# A minibinder against Ligilactobacillus dUTPase

The target is a dUTPase from Ligilactobacillus, an enzyme that hydrolyses dUTP. The binder site is a largely helical surface that mixes exposed hydrophobic side chains with lysines and arginines.

Target sequence: MDITKLAKIQRQIATKDSFQNLTREKDELVYSELSIAVAELFNKVGRADETICLKAYCKALTAFLGVANAKKWVYLLLLTPEQEEKLASKWRSRSEATVYLTLQQQILKAHLERRNEYLVRAWNIFIKFGLTDLKYSPEMIENCFIDLYMRKS

Starting binder, 79 residues: SILTGNMTPAQLARYRALEAQYEVHKKRYLKLWVESWDDKADIPGFGTGNATPATRREIERLIRIVHNLEEQMDALEAQ

The predicted pose of the binder on its target:
């Protein structure tokens, strides 16, 4: 999955629609949008059809990139094919609720403590969840993201 | 295109030079990132197990360089 390409697409969308300067209010906004997008994903998991769930996953992915672009942390979220394969080979989660609560905890810690390690941990949990638990391939995720943001007329 | 559609020949030449520098520094970053990646944890995390303080500082330096190059490339694209 080409994270630098997806992050560039996100910056182009954000620049067109929002302030370019990071402020304290903007920092709170991008983390809030991420937390909401994660909640909206987990509201669909196991309840909505795969197309709706994959779209919600890609919207949460967009929100992760929104935080990373605003904080200049995108390069901490890069994934090699080897890292993707290792994440995809991990054991399935026993509880979706535990994954959700852990994601939200790490996102809040990233904001409150201003430390990129918590965002990277949340990101790895999120990517592993998509690859291993939801069974999305990196190609499925990338194609869905591009379809959401590059094919509008 | 979203990359180079409105550039003059001089701007395109500058963009290609920036792109070449960007790819060099990104490649060096990815090498350090892979070497520092802790794959032993249930949830992999950057630098929690394998990055030395010196490696972490070099990673942070490279991130600043690639972001600066990206900002210059984005400015040329947005003209």
């Amino acid at each position: 999955m080409d994270i630098t390409k997806l992050a560039k697409i996100q910056r182009q969308i954000a620049t067109k629609d929002s302030f370019q300067n990071l402020t304290r209010e903007k920092d709170e906004l991008v983390y809030s949008e991420l937390s909401i997008a994660v909640a909206e994903l987990f509201n669909k998991v196991g309840r909505a059809d795969e197309t709706i769930c994959l779209k919600a996953y890609c919207k949460a992915l967009t929100a992760f990139l929104g935080v990373a672009n605003a904080k200049k942390w995108v390069y901490l979220l890069l994934l090699t094919p080897e890292q993707e394969e290792k994440l995809a080979s991990k054991w399935r989660s026993r509880s979706e609720a535990t994954v959700y609560l852990t994601l939200q905890q790490q996102i809040l810690k990233a904001h409150l403590e201003r430390r990129n390690e918590y965002l990277v941990r949340a990101w790895n949990i999120f990517i592993k969840f998509g690859l291993t638990d939801l069974k999305y391939s990196p190609e499925m995720i990338e194609n869905c993201f591009i379809d959401l943001y590059m094919r509008k007329s | 295109s979203i990359l180079t559609g409105n550039m003059t020949p001089a701007q395109l030449a500058r963009y290609r030079a920036l792109e070449a520098q960007y790819e060099v520094h990104k490649k060096r970053y990815l090498k350090l990132w892979v070497e520092s990646w802790d794959d032993k944890a249930d949830i992999p995390g950057f630098g929690t197990g394998n990055a030395t303080p010196a490696t972490r500082r070099e990673i942070e330096r490279l991130i600043r360089i690639v972001h600066n190059l990206e900002e210059q490339m984005d400015a040329l694209e947005a003209q």

Two binder helices gather around target Y75, L76 and L78. The second also reaches a basic patch formed by target K8, R11 and K72, while the loop between the helices lies against target K86, L87, K90 and N124.

Every structure and binding outcome here comes from computation rather than experiment. Each mutant is compared with the template, the best design so far, and its mutations carry forward only if it replaces that template.

## The connecting loop at target K86

The first mutant, K26S with D39E, is predicted to bind less strongly than the template. Binder K26 hydrogen-bonds to target T4, and binder D39 forms a salt bridge with target K86. Serine shortens one side chain and glutamate lengthens the other, but the mutant cannot be placed reliably, so neither change can be singled out.

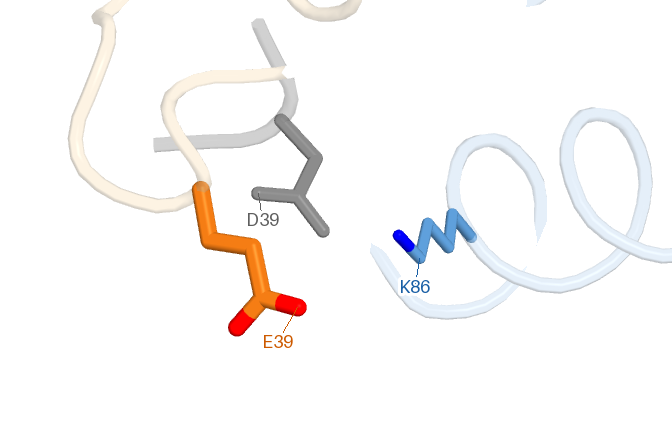
Binder D39E beside target K86, with the old side chain in gray, the new one in orange and the target in blue. Here and below, any dashes link polar atoms that lie close in one sampled model; some don't hold up in repeat predictions, and the text doesn't count them.

I2T with D39A, set against the template, gives weaker predicted binding. Binder I2 has no consistent partner, whereas alanine at 39 gives up both the charge and most of the surface that meet target K86. That makes D39A the likelier cause, though there is no dependable model of the complex to confirm it.

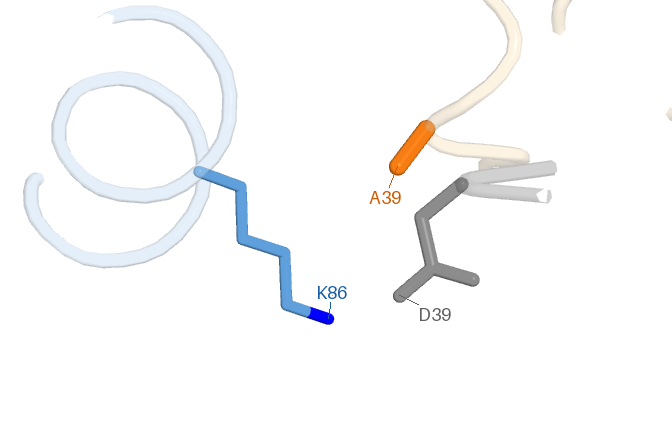
Binder D39A beside target K86.

In a word, the prediction for D39L with D42E is neutral. Binder L39 rests against target K86 without a salt bridge, binder W37 loses its contact with that lysine, and either acid at 42 only grazes target K90. The charge at 39 therefore seems dispensable when a nonpolar side chain can lie along the lysine.

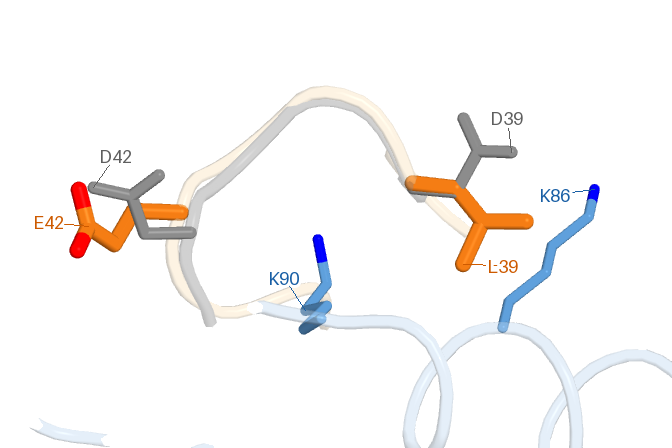
Binder D39L and D42E with target K86 and K90.

## The helices around target Y75

With Y29R and D74F, predicted binding suffers badly. In the template, binder Y29 lies against target Y75 and L78 and hydrogen-bonds to the Y75 backbone, while binder D74 pairs with target K8 and R11. The mutant puts a charge at a hydrophobic contact and removes two salt bridges. Its placement is uncertain, and this pair alone cannot separate the effects.

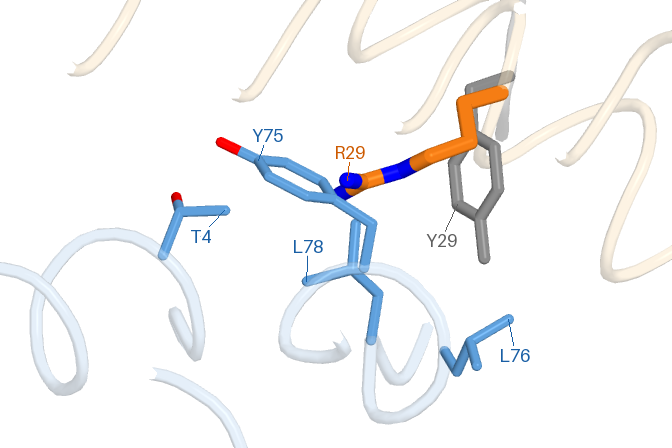
Binder Y29R laid onto the template's pose, with target T4, Y75, L76 and L78.

Modelled binding of the I2L and H67Q mutant parallels that of the template. Binder Q67 keeps the histidine's hydrogen bond to the target K72 backbone and its contact with target Y75, although it no longer packs against K72. An amide apparently covers the main role of the ring. Binder position 2 still has no regular partner.

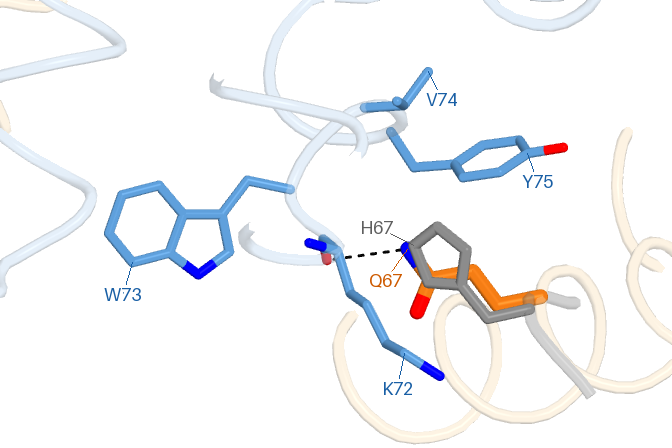
Binder H67Q with target K72, W73, V74 and Y75.

Under Y29E and I43V, computed binding is worse, and no trustworthy pose emerges. Glutamate removes the ring that meets target Y75 and L78, and valine trims the side chain that touches target I125. Both mutants with a charge at binder 29 lose ground, which suggests a preference for tyrosine, though each carries a second mutation.

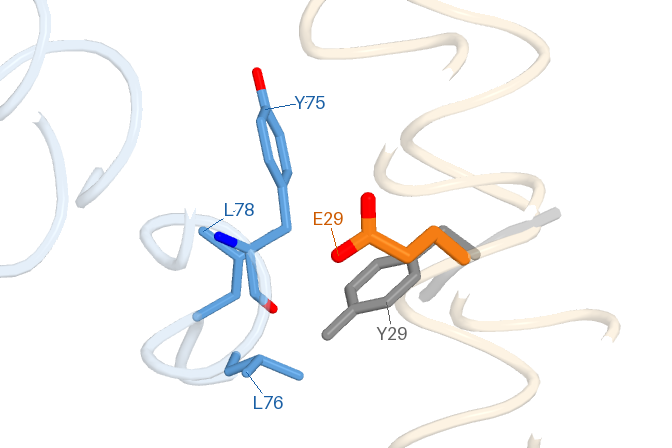
Binder Y29E laid onto the template's pose, with target Y75, L76 and L78.

## The loop between target Q83 and N124

The D39Y and F46P mutant is predicted to bind far more strongly, and it becomes the template. Binder Y39 trades the salt bridge for packing against target K86, and its backbone hydrogen-bonds to target K90. Binder P46 meets target V120, where phenylalanine only brushed target N124. Binder W37 gains target L79 and N124 while losing K86, and binder I43 also reaches N124. Proline may stiffen the loop while tyrosine covers the lysine's hydrocarbon stem, but the gain belongs to the pair.

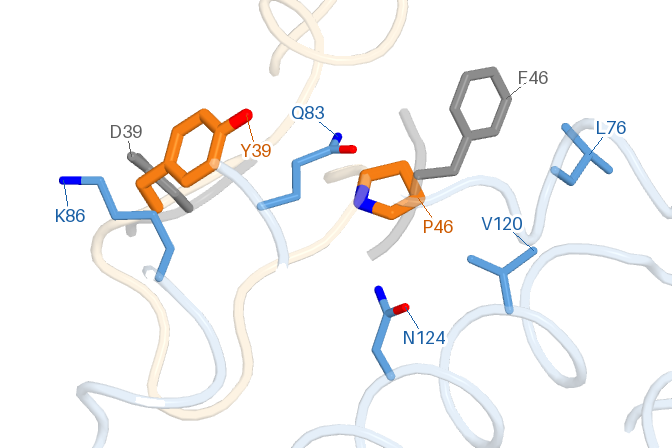
Binder D39Y and F46P with target L76, Q83, K86, V120 and N124.

Against this template, L3I with G45L is expected to bind far more weakly. Binder position 3 stays marginal, and L45 adds a contact with target R121. However, binder W37 lets go of target L79 and N124, and binder Y39 loses its backbone bond to target K90. The loop may need glycine's backbone freedom to seat those residues.

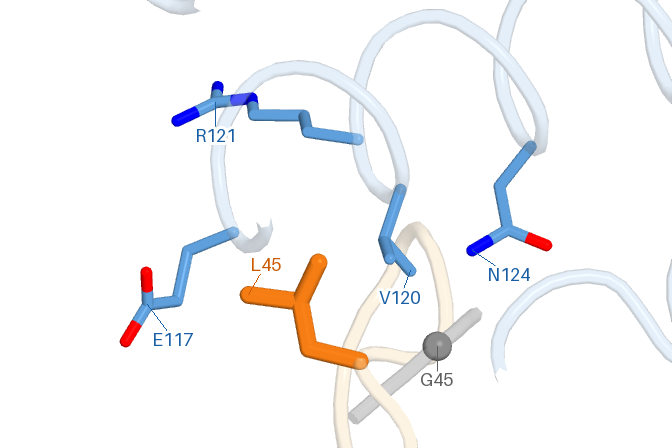
Binder G45L with target E117, V120, R121 and N124.

The computed verdict on L30T with W37Y is much worse. In the template, binder L30 touches target L78, and binder W37 spans target L79, Q83, L87 and N124. Both replacements are smaller and more polar, so lost hydrophobic packing is a plausible cause, although the mutant's position is too uncertain to check.

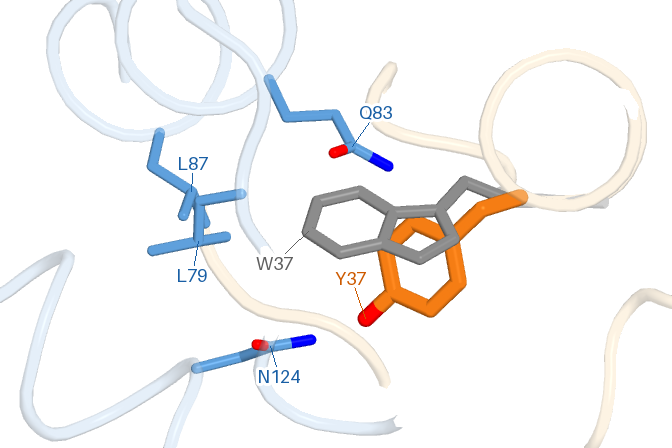
Binder W37Y laid onto the template's pose, with target L79, Q83, L87 and N124.

## The second helix and the basic patch

With V66L and D74F, predicted binding improves, and both mutations join the template. Binder L66 keeps valine's contact with target Y75. Binder F74 exchanges two salt bridges for packing against target R11, N69, K72 and V74, and binder L3 settles against target K8, R11 and Q12. In return, binder Y22 loses its hold on target Y75, and binder W33 its hydrogen bond to target L78.

Lysine and arginine have long stems that can support a ring, which may explain the fit. D74F also appears in the much poorer Y29R mutant, so suspicion there now leans toward Y29R, although the templates differ.

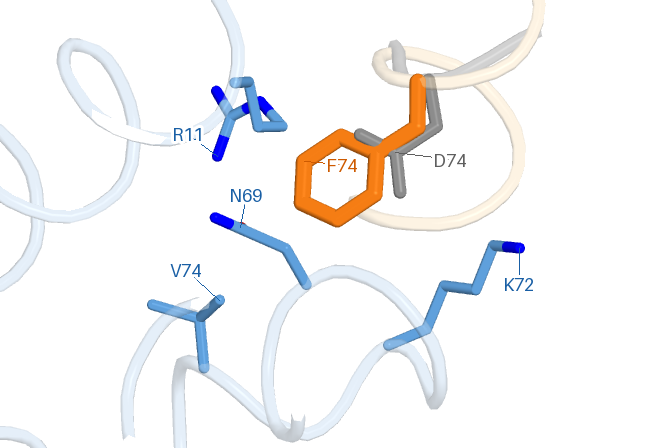
Binder D74F with target R11, N69, K72 and V74, the old binder laid onto the new pose.

The E19R and E77K mutant falls far short of the template in modelled binding and has no reliable pose. Binder E19 normally forms a salt bridge with target K8, and binder E77 with target R11. Reversing both charges probably turns attraction to this patch into repulsion.

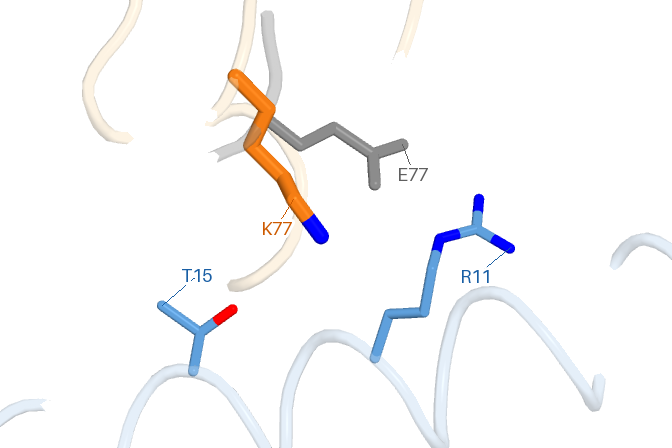
Binder E77K laid onto the template's pose, with target R11 and T15.

## Both helices and the flanking loops

Under W33K and P46F, predicted binding is essentially unaffected. Either residue at binder 33 only skims the target. Binder F46 packs against target L79, Q83, L87 and N124 instead of V120, perhaps offsetting the hydrogen bonds lost by binder Y29 and P44. Proline at 46 thus appears optional here, which hints that Y39 matters more in the earlier pair.

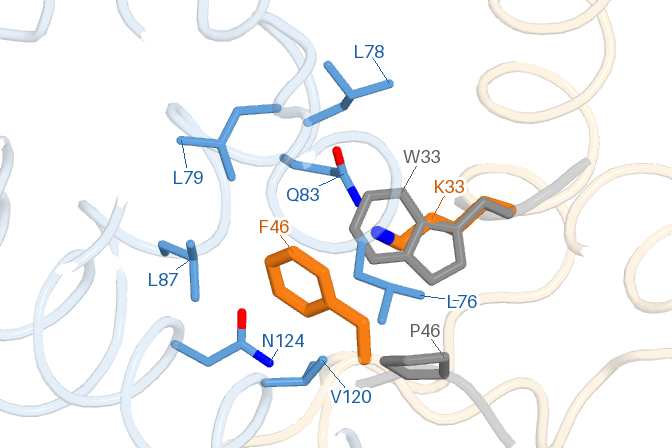
Binder P46F and W33K with target L76, L78, L79, Q83, L87, V120 and N124.

The L3F and E70Y mutant is computed to bind far less strongly than the template. Binder E70 hydrogen-bonds to the backbone of target W73, V74 and Y75, a role suited to a carboxylate, which can accept several bonds at once. Tyrosine instead lies against target T4, K8, R11 and V74 and bonds to N69. Binder F3 spreads over target K5, K8, I9 and Q12, and binder E19 loses its salt bridge. The new contacts apparently cannot replace the backbone bonds.

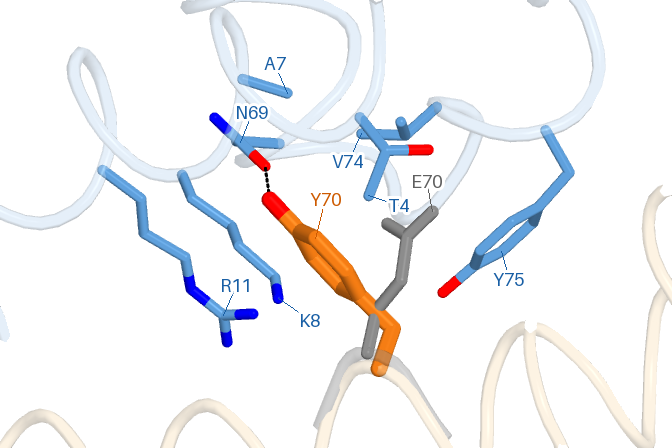
Binder E70Y with target T4, A7, K8, R11, N69, V74 and Y75, the old binder laid onto the new pose.

W33N with P46E, compared with the template, is expected to bind about equally well. Binder N33 hardly reaches target Q83, again suggesting that tryptophan contributes little in this template. Binder E46 swaps packing on target V120 for a salt bridge with target R121, with no net gain for the pair.

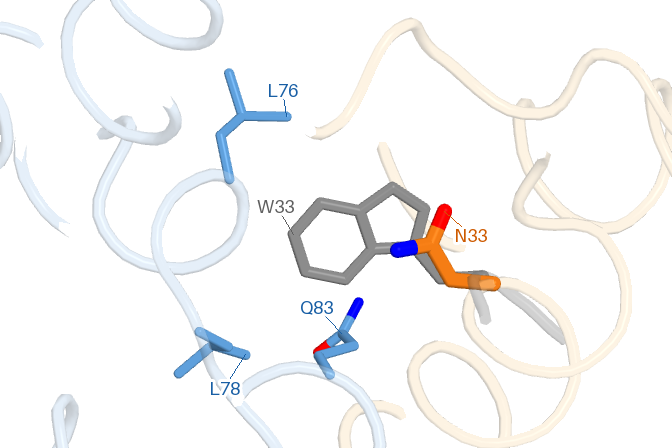
Binder W33N with target L76, L78 and Q83.

For V34R with L66K, the prediction is simply far worse. Binder V34 sits against target T80 and Q83, and binder L66 against target Y75. Long, charged side chains are costly to bury and may fit poorly at either contact, but the mutant yields no credible complex to show which matters.

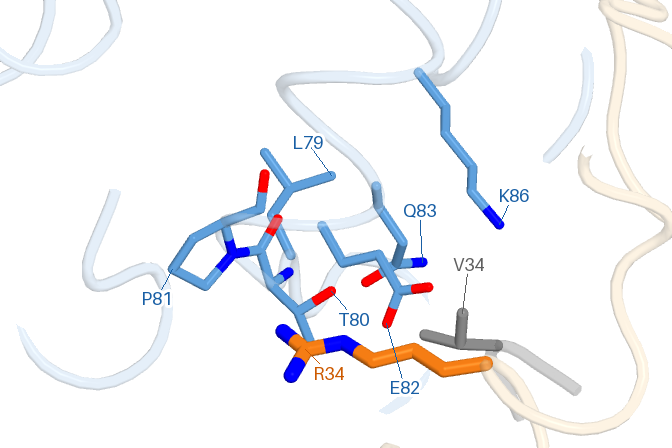
Binder V34R laid onto the template's pose, with target L79, T80, P81, E82, Q83 and K86.

With Y22F and E77K, modelled binding holds about level, although the binder shifts. Binder F22 packs against target T4 and Y75, which tyrosine only grazed. Binder K77 loses the salt bridge to target R11, and binder L3 loses its packing. A new salt bridge between binder K26 and target D2 may help compensate. E77K can evidently be tolerated, so the earlier double charge reversal may owe its loss to E19R or to the combination.

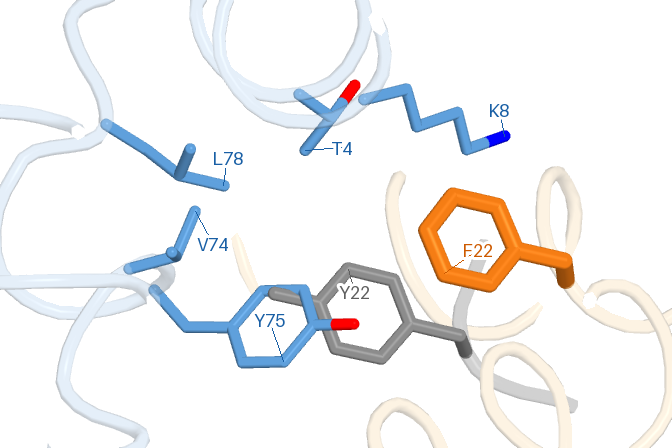
Binder Y22F with target T4, K8, V74, Y75 and L78.

The D42H and E70F mutant greatly underperforms the template in predicted binding. Binder position 42 remains peripheral, but the pose moves and binder F70 lands on target T4, A7 and K8. A phenyl ring cannot make glutamate's hydrogen bonds to the target backbone. Both aromatic replacements at 70 accompany large losses, pointing to those bonds as an anchor.

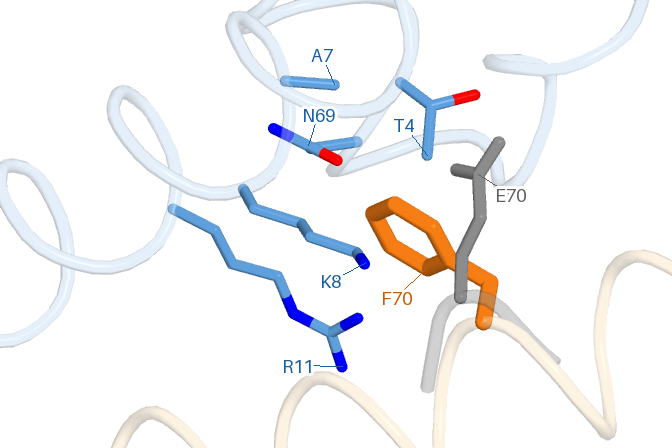
Binder E70F with target T4, A7, K8, R11 and N69, the old binder laid onto the new pose.

Under W33K and I63E, computed binding is better, and this mutant becomes the template. Binder K33 just brushes target Q83, and binder E63 packs against target Y75 as isoleucine did, so the direct contacts do not explain the gain. In the loop, binder W37 gains target K86 and L87 and binder Y39 bonds to the K86 backbone, while binder A41 and I43 lose contacts. W33K also occurs in a neutral mutant, but neither mutation is tested alone.

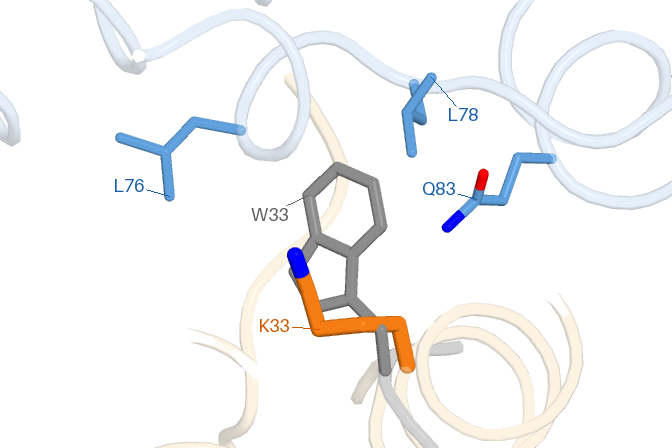
Binder W33K with target L76, L78 and Q83.

## The whole interface

The best design carries W33K, D39Y, F46P, I63E, V66L and D74F. Its interface is modelled with confidence, and it is predicted to bind far better than the starting binder.

Final sequence: SILTGNMTPAQLARYRALEAQYEVHKKRYLKLKVESWDYKADIPGPGTGNATPATRREIERLERILHNLEEQMFALEAQ

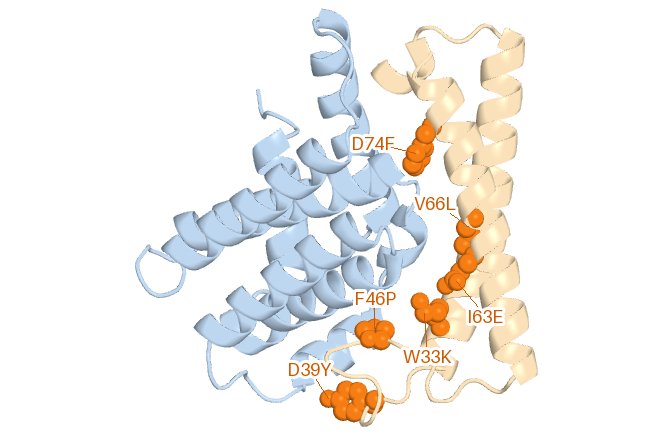
The final complex, with the target in pale blue, the binder in pale orange and side chains that differ from the start as orange spheres.

The predictions favor a binder that surrounds target Y75 and L78 with aromatic and aliphatic side chains, here Y29, L30 and L66, and uses E70 to hydrogen-bond to the target backbone from W73 to Y75. Histidine or glutamine serves at binder 67, and glutamate is accommodated at 63. At the target's basic patch, they favor packing from binder F74 and L3 alongside the acids E19 and, less critically, E77.

Along target Q83 to K90, the preferred binder side chains are the large aromatics W37 and Y39, with a compact valine at 34 and glycine at 45. Binder positions 33 and 46 accept varied chemistry.

The changes to avoid, inferred from paired mutations, are a ring at binder 70, a charge at 29, basic residues at 34 and 66, smaller polar residues at 30 and 37, bulk at 45, and reversing the charges at 19 and 77 together.